The starting design was a 91-residue helical minibinder, modelled against a bacterial DUF2442 domain-containing protein.

Target sequence: MLHLIDAKYVSDYRIWVSFDDGSDGVVNLSNLLKGPIFEPLKEFDQFKAFTVDPELETVVWSNGADLAPEFLKAHLEPNH

Starting design: MLTEEEIEELRRKLEDFIRRQRESDPEVGDRLEEYAEKRFEIVVKASLSEIEKLLEAASEAAPSEDILEEIIRHRFMRALEKIVERRKKEQ

Predicted starting complex, target first:
């Protein structure tokens, strides 16, 4: 399984993530904040308040929303 | 195969999460439960070797377009990974 090592806020709805396979990049989550569990994260104070949960080894927000490392990796922005 | 105790451990972890989400939104709770039960149906019948293959393949799998399914999948697979790692230490 893929595991998230670190995550940091970049700008807008973008976060930088790094994985235990040595890859890293930025994910733009703006189009993914839909539906009941993710809609509250449109508020920037809520969006920025994520952590890397050591048990799940991925990004988790305070309302329990999480995004799998494989999901984040599949949605990395292209380099450049 | 997983033992009955290991299955219950896995089930309790997902059920605790689902219960908290249901308190906020009952429909989300019902959808999460449906996804969790599909995962349990698979793992209850799987050999340990089949489970290890599922864990190895997880990093290459295309994510579901349904984000609630992805949340359950990750929580399920992570808990399953911990059970398998514990068994390897005990051998």
């Amino acid at each position: 399984m893929l595991h998230l090592i670190d995550a940091k806020y970049v700008s807008d709805y973008r976060i930088w993530v790094s994985f235990d396979d040595g890859s890293d990049g930025v994910v733009n989550l703006s189009n993914l904040l839909k539906g009941p569990i993710f809609e509250p994260l449109k508020e920037f104070d809520q969006f920025k308040a994520f952590t890397v949960d050591p048990e799940l080894e991925t990004v988790v927000w305070s309302n329990g929303a999480d995004l799998a490392p494989e999901f984040l990796k599949a949605h990395l922005e292209p380099n450049h | 195969m997983l033992t009955e105790e290991e299955i219950e451990e896995l089930r309790r972890k997902l059920e605790d999460f689902i219960r908290r989400q249901r308190e906020s939104d009952p429909e989300v709770g019902d959808r999460l439960e449906e996804y969790a039960e599909k995962r349990f149906e698979i793992v209850v019948k799987a050999s340990l070797s089949e489970i290890e293959k599922l864990l190895e393949a997880a990093s290459e799998a295309a994510p579901s377009e349904d984000i609630l399914e992805e949340i359950i999948r990750h929580r399920f697979m992570r808990a399953l990974e911990k059970i398998v790692e514990r068994r390897k230490k005990e051998q």

Its fourth helix supplied most of the interface, running from a hydrophobic patch around target Ile37, Phe38 and Phe71, past target Asp66 and Leu56, to the acidic target residues Glu55 and Glu57. The third helix met target Met1, while the first two touched target loops at Gly64 and Pro36. All structures and binding effects here came from computation, so they are plausible estimates and were never measured. Each candidate was compared with the parent sequence, the best design up to that point. Residues belong to the binder unless marked as the target's.

The first candidate was A58N+R75K. Ala58 only grazed target Met1 and Glu70, whereas Arg75 formed a salt bridge with target Asp66, hydrogen-bonded to the backbone of target Gly64 and lay against target Leu56. The candidate ranked far lower, and the model could not place it with confidence. Lysine keeps the charge but lacks arginine's broad hydrogen-bonding head, which may have mattered, although Asn58 could also have contributed.

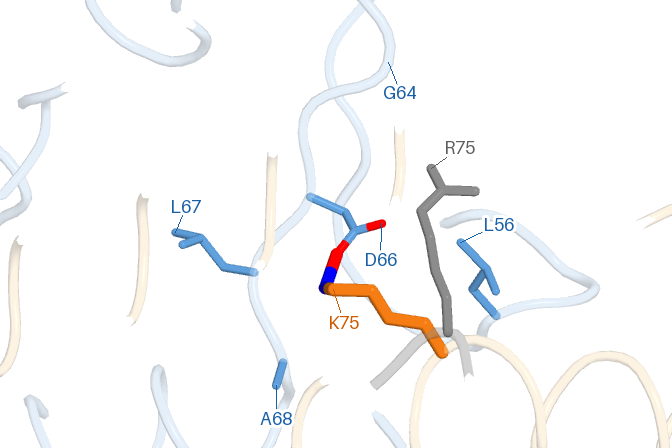
R75K near target Leu56, Gly64 and Asp66, with the old side chain in gray, the new one in orange and target residues in blue. Here and below, any dashes link polar atoms that lie close in one sampled model; the discussion ignores those that don't recur across predictions.

I67L altered a fourth-helix residue nestled against target Phe38, Leu67 and Phe71. Predicted affinity rose, and this became the parent sequence. The leucine kept both aromatic partners but left target Leu67, while neighbouring Leu68 reached target Pro36 and a few peripheral contacts lapsed. The contacts offered no clear explanation, though leucine generally suits a helix better than isoleucine.

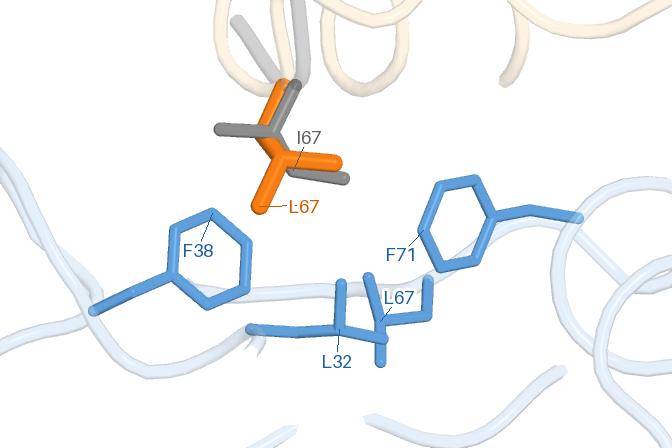
I67L beside target Phe38, Leu67 and Phe71.

R78K+E81Y changed the far end of that helix. Arg78 paired with target Glu57, touched target Leu56 and bonded to the backbone of target Glu55; Glu81 touched target Met1 and hydrogen-bonded to target His3. The pair was predicted to be deleterious. Lys78 held the salt bridge but exchanged its backbone bond for one to target His3, and Tyr81 touched only target Met1. Leu55 and Met77 stopped packing on that methionine, so the bulky ring may have disturbed this corner.

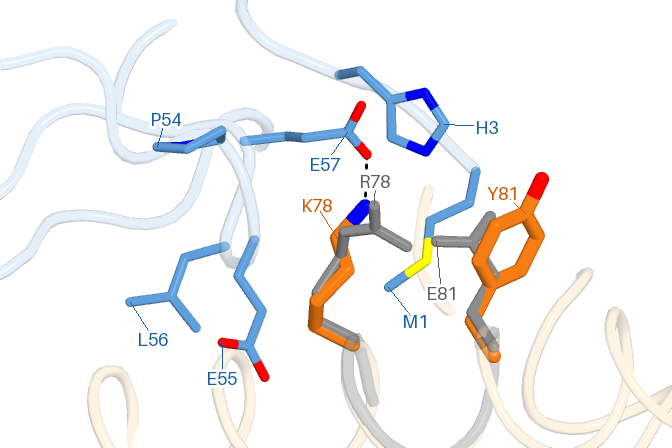
R78K+E81Y near target Met1, His3, Glu55 and Glu57.

In the loop before the fourth helix, P63L replaced a proline resting on target Phe71 and Ala74. The replacement was predicted to be neutral and was not kept. Leucine stayed on the phenylalanine and traded the alanine for target Glu70, apparently an even exchange.

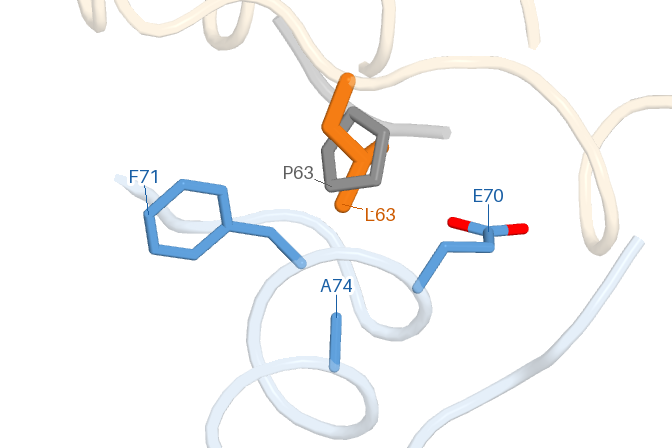
P63L beside target Glu70, Phe71 and Ala74.

L67K+M77Y involved Leu67, against target Phe38 and Phe71, and Met77, against target Met1. Predicted affinity fell. Both new residues retained those partners, and Lys67 added a hydrogen bond to the backbone of target Leu32, but Arg73 lost its salt bridge to target Glu70. Putting a charge beside aromatic rings may have cost more than the new bond repaid, though the tyrosine's share was unknown.

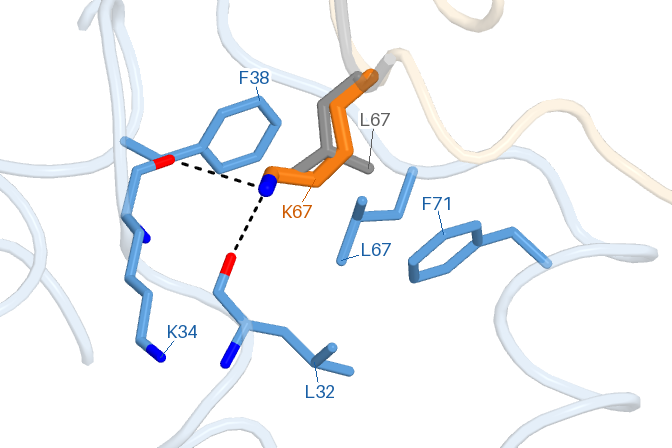
L67K among target Leu32, Phe38 and Phe71.

Next came P63K+H74S. Pro63 still lay on target Phe71 and Ala74, while His74, midway along the fourth helix, packed against target Ala68 and Pro69 and bonded to the backbone of target Leu56. This candidate ranked much lower. Lys63 found no steady partner, and Ser74 only brushed the target. Serine was probably too short to fill the histidine's place, but both sites lost their hold together.

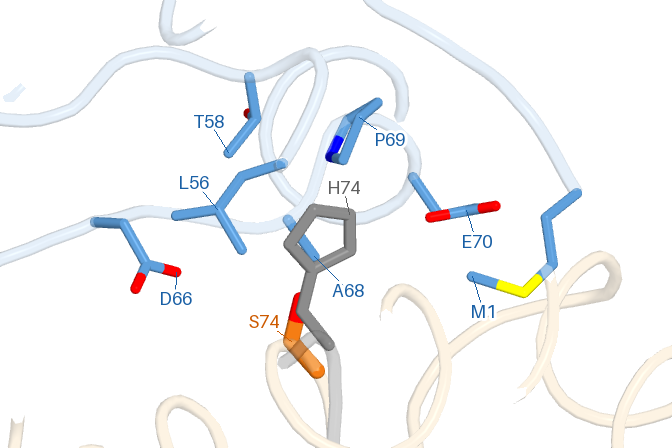
H74S near target Leu56, Ala68 and Pro69.

E70L+I71Q reversed the polarity of adjacent fourth-helix residues. Glu70 scarcely reached target Ala68, and Ile71 sat against target Phe38 and Asp66. The combination was predicted to stabilize the complex and was carried forward. Leu70 packed onto target Ala68 and Phe71, while Gln71 kept the isoleucine's partners and added hydrogen bonds to target Asp66 and the backbone of target Gly64. Each seemed better matched to its surroundings, one nonpolar and the other partly polar, although neither was tested alone.

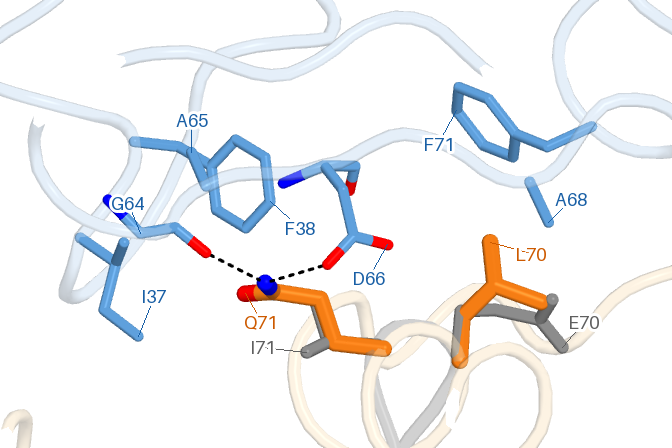
E70L+I71Q with target Phe38, Gly64, Asp66, Ala68 and Phe71.

E23K+A58V+P63L spanned three regions. Glu23 in the first helix had no stable partner, Ala58 in the third lightly touched target Met1 and Glu70, and Pro63 lay on target Glu70, Phe71 and Ala74. The candidate ranked higher and became the parent sequence. Val58 now packed against target Met1, Leu63 covered target Glu70 and Phe71, and Lys23 made no lasting contact. Elsewhere, Arg75 lost its bond to target Gly64. Since P63L alone had been neutral, the valine's added bulk was a plausible source of the gain, but an indirect effect of Lys23 remained possible.

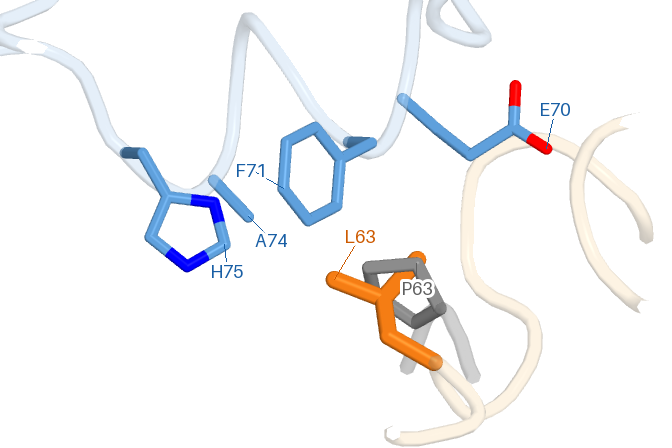
P63L with target Glu70, Phe71, Ala74 and His75.

R75F put an aromatic ring where arginine touched target Leu56 and paired with target Asp66. Predicted affinity fell sharply. Phe75 kept the leucine contact but could not form the salt bridge, and first-helix Phe17 and Gln21 lost their previous contacts. This single replacement suggested that packing could not substitute for arginine's interaction with the aspartate.

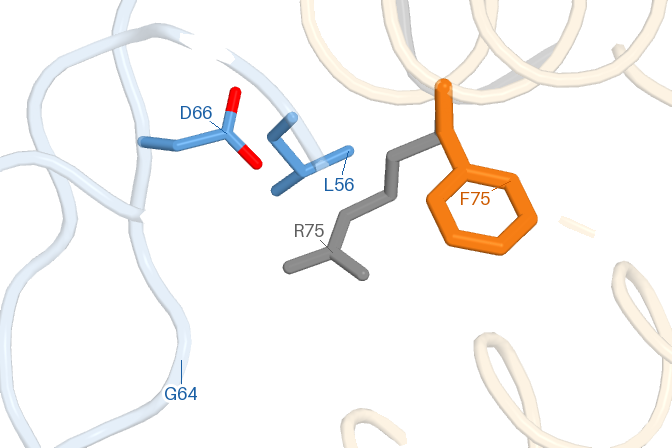
R75F beside target Leu56, Gly64 and Asp66.

Q71S+R73N+R78Q shortened three polar side chains. Gln71 engaged target Phe38, Gly64 and Asp66, while Arg73 and Arg78 formed salt bridges with target Glu70 and Glu57, respectively. Together the replacements were predicted to be strongly deleterious. Ser71 bonded only to target Asp66, Asn73 had no steady contact, and Gln78 reached target Glu57 through an uncharged hydrogen bond. Losing positive charge against an acidic surface probably hurt, as may the serine's shorter reach.

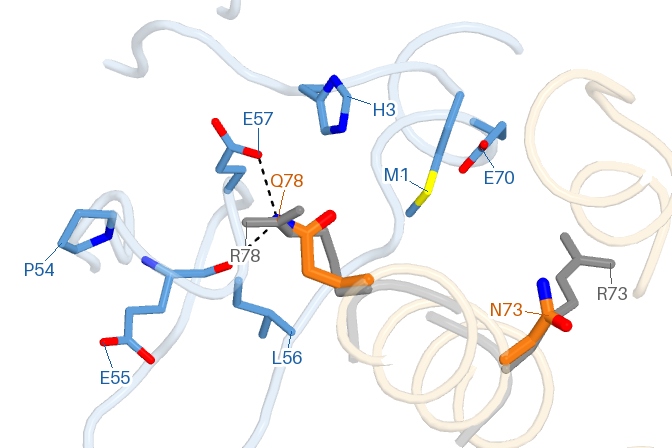
R73N+R78Q near target Glu55, Glu57 and Glu70.

R78K was then tried alone, where arginine touched target Met1 and Leu56, bonded to the backbone of target Glu55 and paired with target Glu57. Predicted affinity was essentially unchanged, and the parent sequence stayed. Lysine preserved the packing and salt bridge without the backbone bond, suggesting that a long, positive side chain sufficed. That pointed toward E81Y in the earlier pairing, although the parent sequence had since changed.

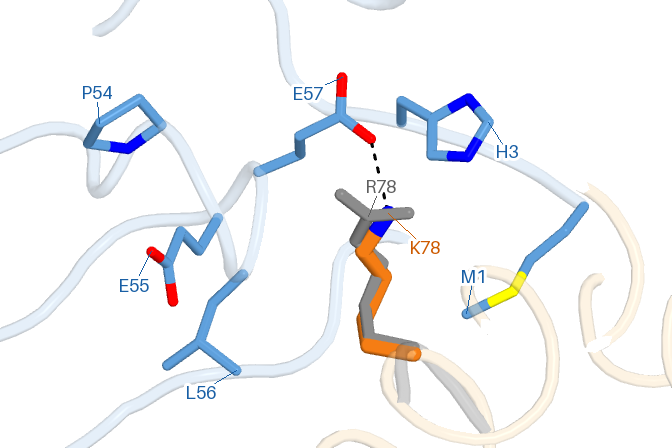
R78K with target Met1, Glu55, Leu56 and Glu57.

A46M+A61L+L70D combined two loop alanines, neither in steady contact, with the leucine resting on target Phe71. The result ranked far lower. Met46 and Leu61 also found no partners, and Asp70 barely reached target Ala68 and Phe71. Like the original glutamate, an acid here seemed poorly suited to a nonpolar surface, though the loop changes could have affected the fold.

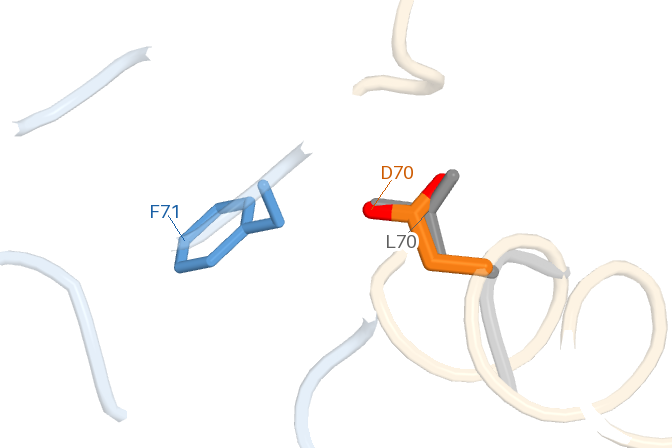
L70D beside target Phe71.

In L55V+H74S, third-helix Leu55 had shared a backbone hydrogen bond with target Met1, and His74 had fitted among target Leu56, Thr58, Ala68 and Pro69. The pair was predicted to destabilize the complex greatly. Val55 hardly touched the methionine, Ser74 kept only target Ala68, and Leu63 came away from its partners. A second large loss involving serine strengthened the case for histidine, without isolating it.

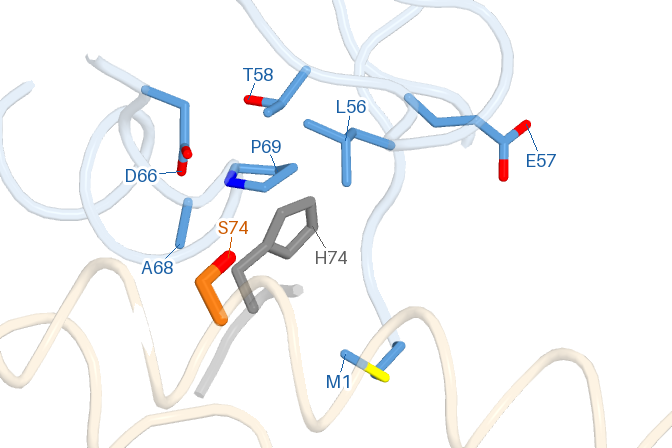
H74S among target Leu56, Thr58, Ala68 and Pro69.

V28T+K82D addressed opposite edges of the interface: second-helix Val28 lay on target Pro36 and Ile37, and Lys82 paired with target Glu55. The candidate ranked about level with the parent sequence and was not adopted. Thr28 retained only the isoleucine, and Asp82 made no steady contact. That outer salt bridge apparently contributed little, perhaps because it was exposed to water.

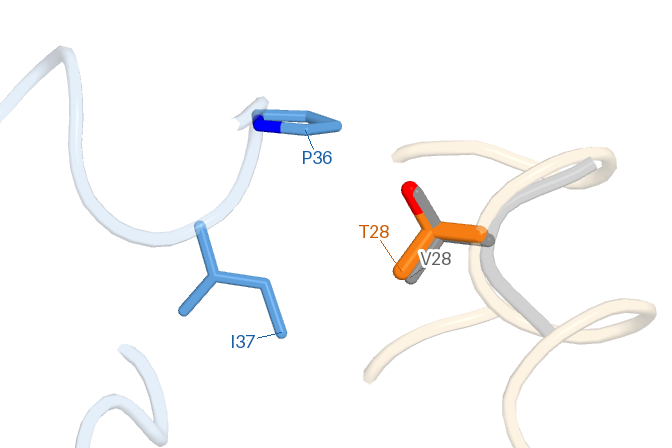
V28T beside target Pro36 and Ile37.

D16N+L63N changed first-helix Asp16, which had no regular partner, and Leu63, which covered target Glu70 and Phe71. Predicted affinity was much lower. Neither asparagine held onto the target. The loss of nonpolar cover at position 63 was the likelier cause, since proline and leucine had both served there.

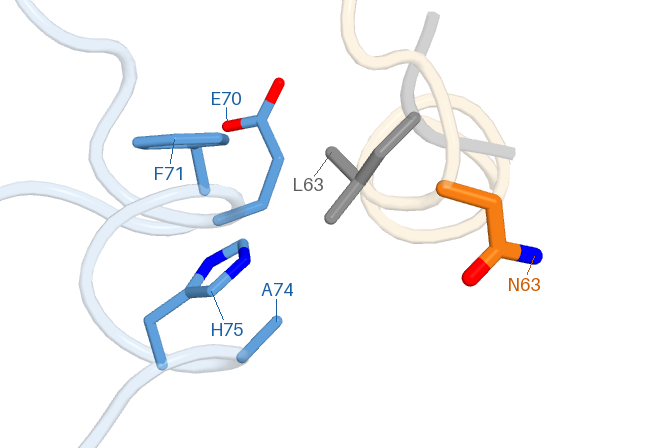
L63N near target Glu70, Phe71 and Ala74.

L63N+L68N replaced that same loop leucine along with Leu68, which rested on target Ile37. A large drop in predicted affinity followed. Asn63 again lacked a partner, Asn68 only skimmed the isoleucine, and Phe17 and Gln21 lost contacts too. Small polar amides seemed a poor match for this hydrophobic patch.

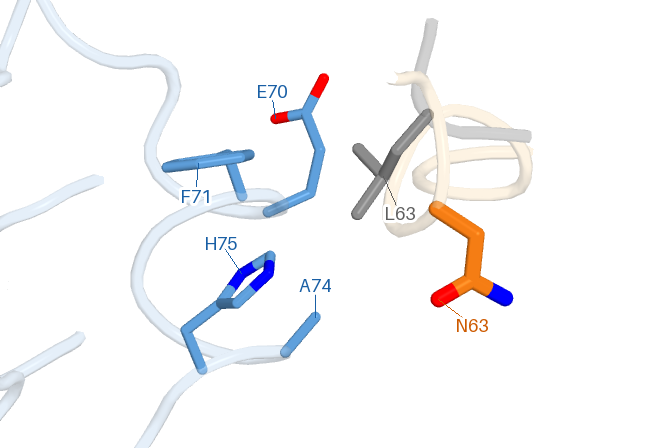
L63N with target Glu70, Phe71, Ala74 and His75.

R75V+K82R changed the residues paired with target Asp66 and Glu55, respectively. It ranked far below the parent sequence. Val75 touched only target Leu56, Arg82 lay against target Glu55 without a salt bridge, and Gln71 lost its bond to target Gly64. Because position 82 had tolerated even charge reversal, losing Arg75 was the more probable cause.

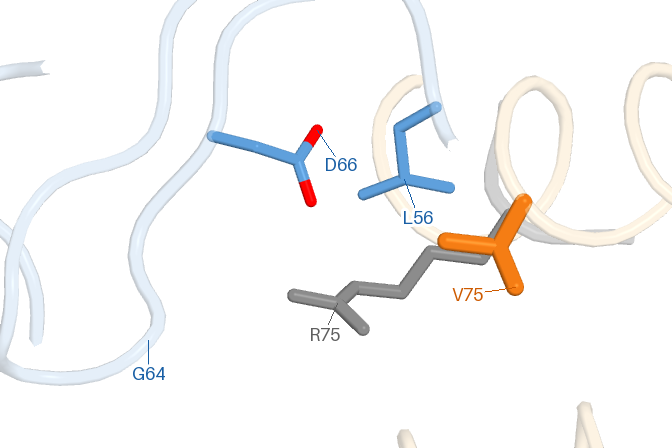
R75V beside target Leu56, Gly64 and Asp66.

R75F+E81Q replaced the arginine on target Leu56 and Asp66, together with Glu81, which touched target Met1 and His3 but sat near the like-charged target Glu57. The pair was predicted to be severely deleterious, and no reliable bound arrangement emerged. Any relief of charge repulsion evidently failed to offset R75F, already very costly alone.

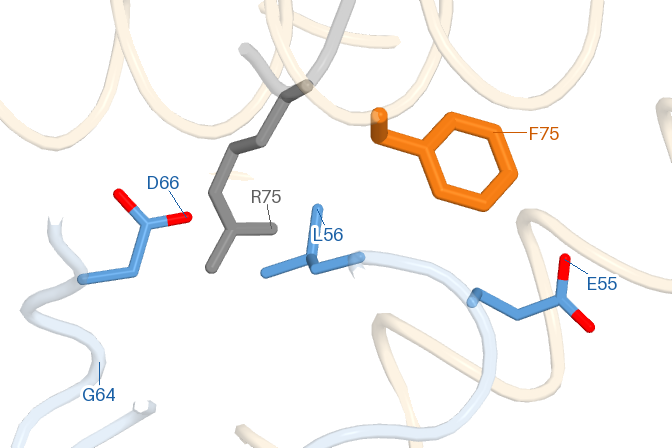
R75F near target Glu55, Leu56, Gly64 and Asp66.

The best design overall carried E23K+A58V+P63L+I67L+E70L+I71Q. It ranked far higher than the starting design, and its interface was predicted with confidence.

Final design: MLTEEEIEELRRKLEDFIRRQRKSDPEVGDRLEEYAEKRFEIVVKASLSEIEKLLEAVSEAALSEDLLELQIRHRFMRALEKIVERRKKEQ

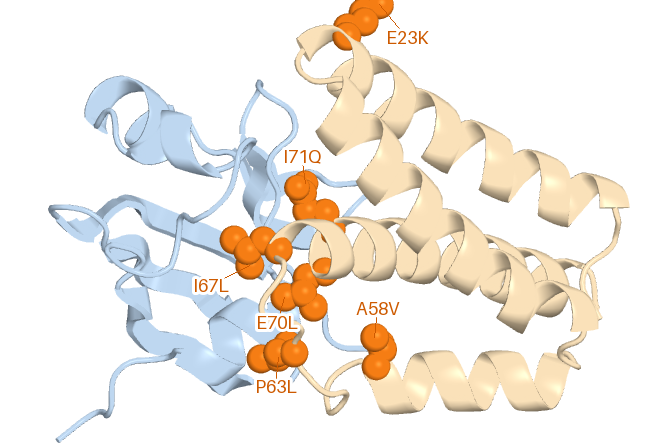
The whole final complex, with the target in pale blue, the binder in pale orange and side chains that differ from the start as orange spheres.

For this target, the predictions favored a helix with a polar centre flanked by nonpolar packing. The clearest preference was for Arg75 facing target Asp66, supported by His74 against the target's Leu56 backbone and Gln71 bonding to target Gly64 and Asp66. Positions 63, 67, 68 and 70 favored nonpolar side chains such as leucine over target Ile37, Phe38 and Phe71, and valine at 58 suited target Met1. Position 78 accepted arginine or lysine opposite target Glu57, while 28 and 82 appeared forgiving. The predictions argued against replacing Arg75, shrinking His74, stripping positive charge from 73 and 78 or putting polar groups on the hydrophobic patch, and more tentatively against tyrosine at 81, though most of this evidence came from combined replacements.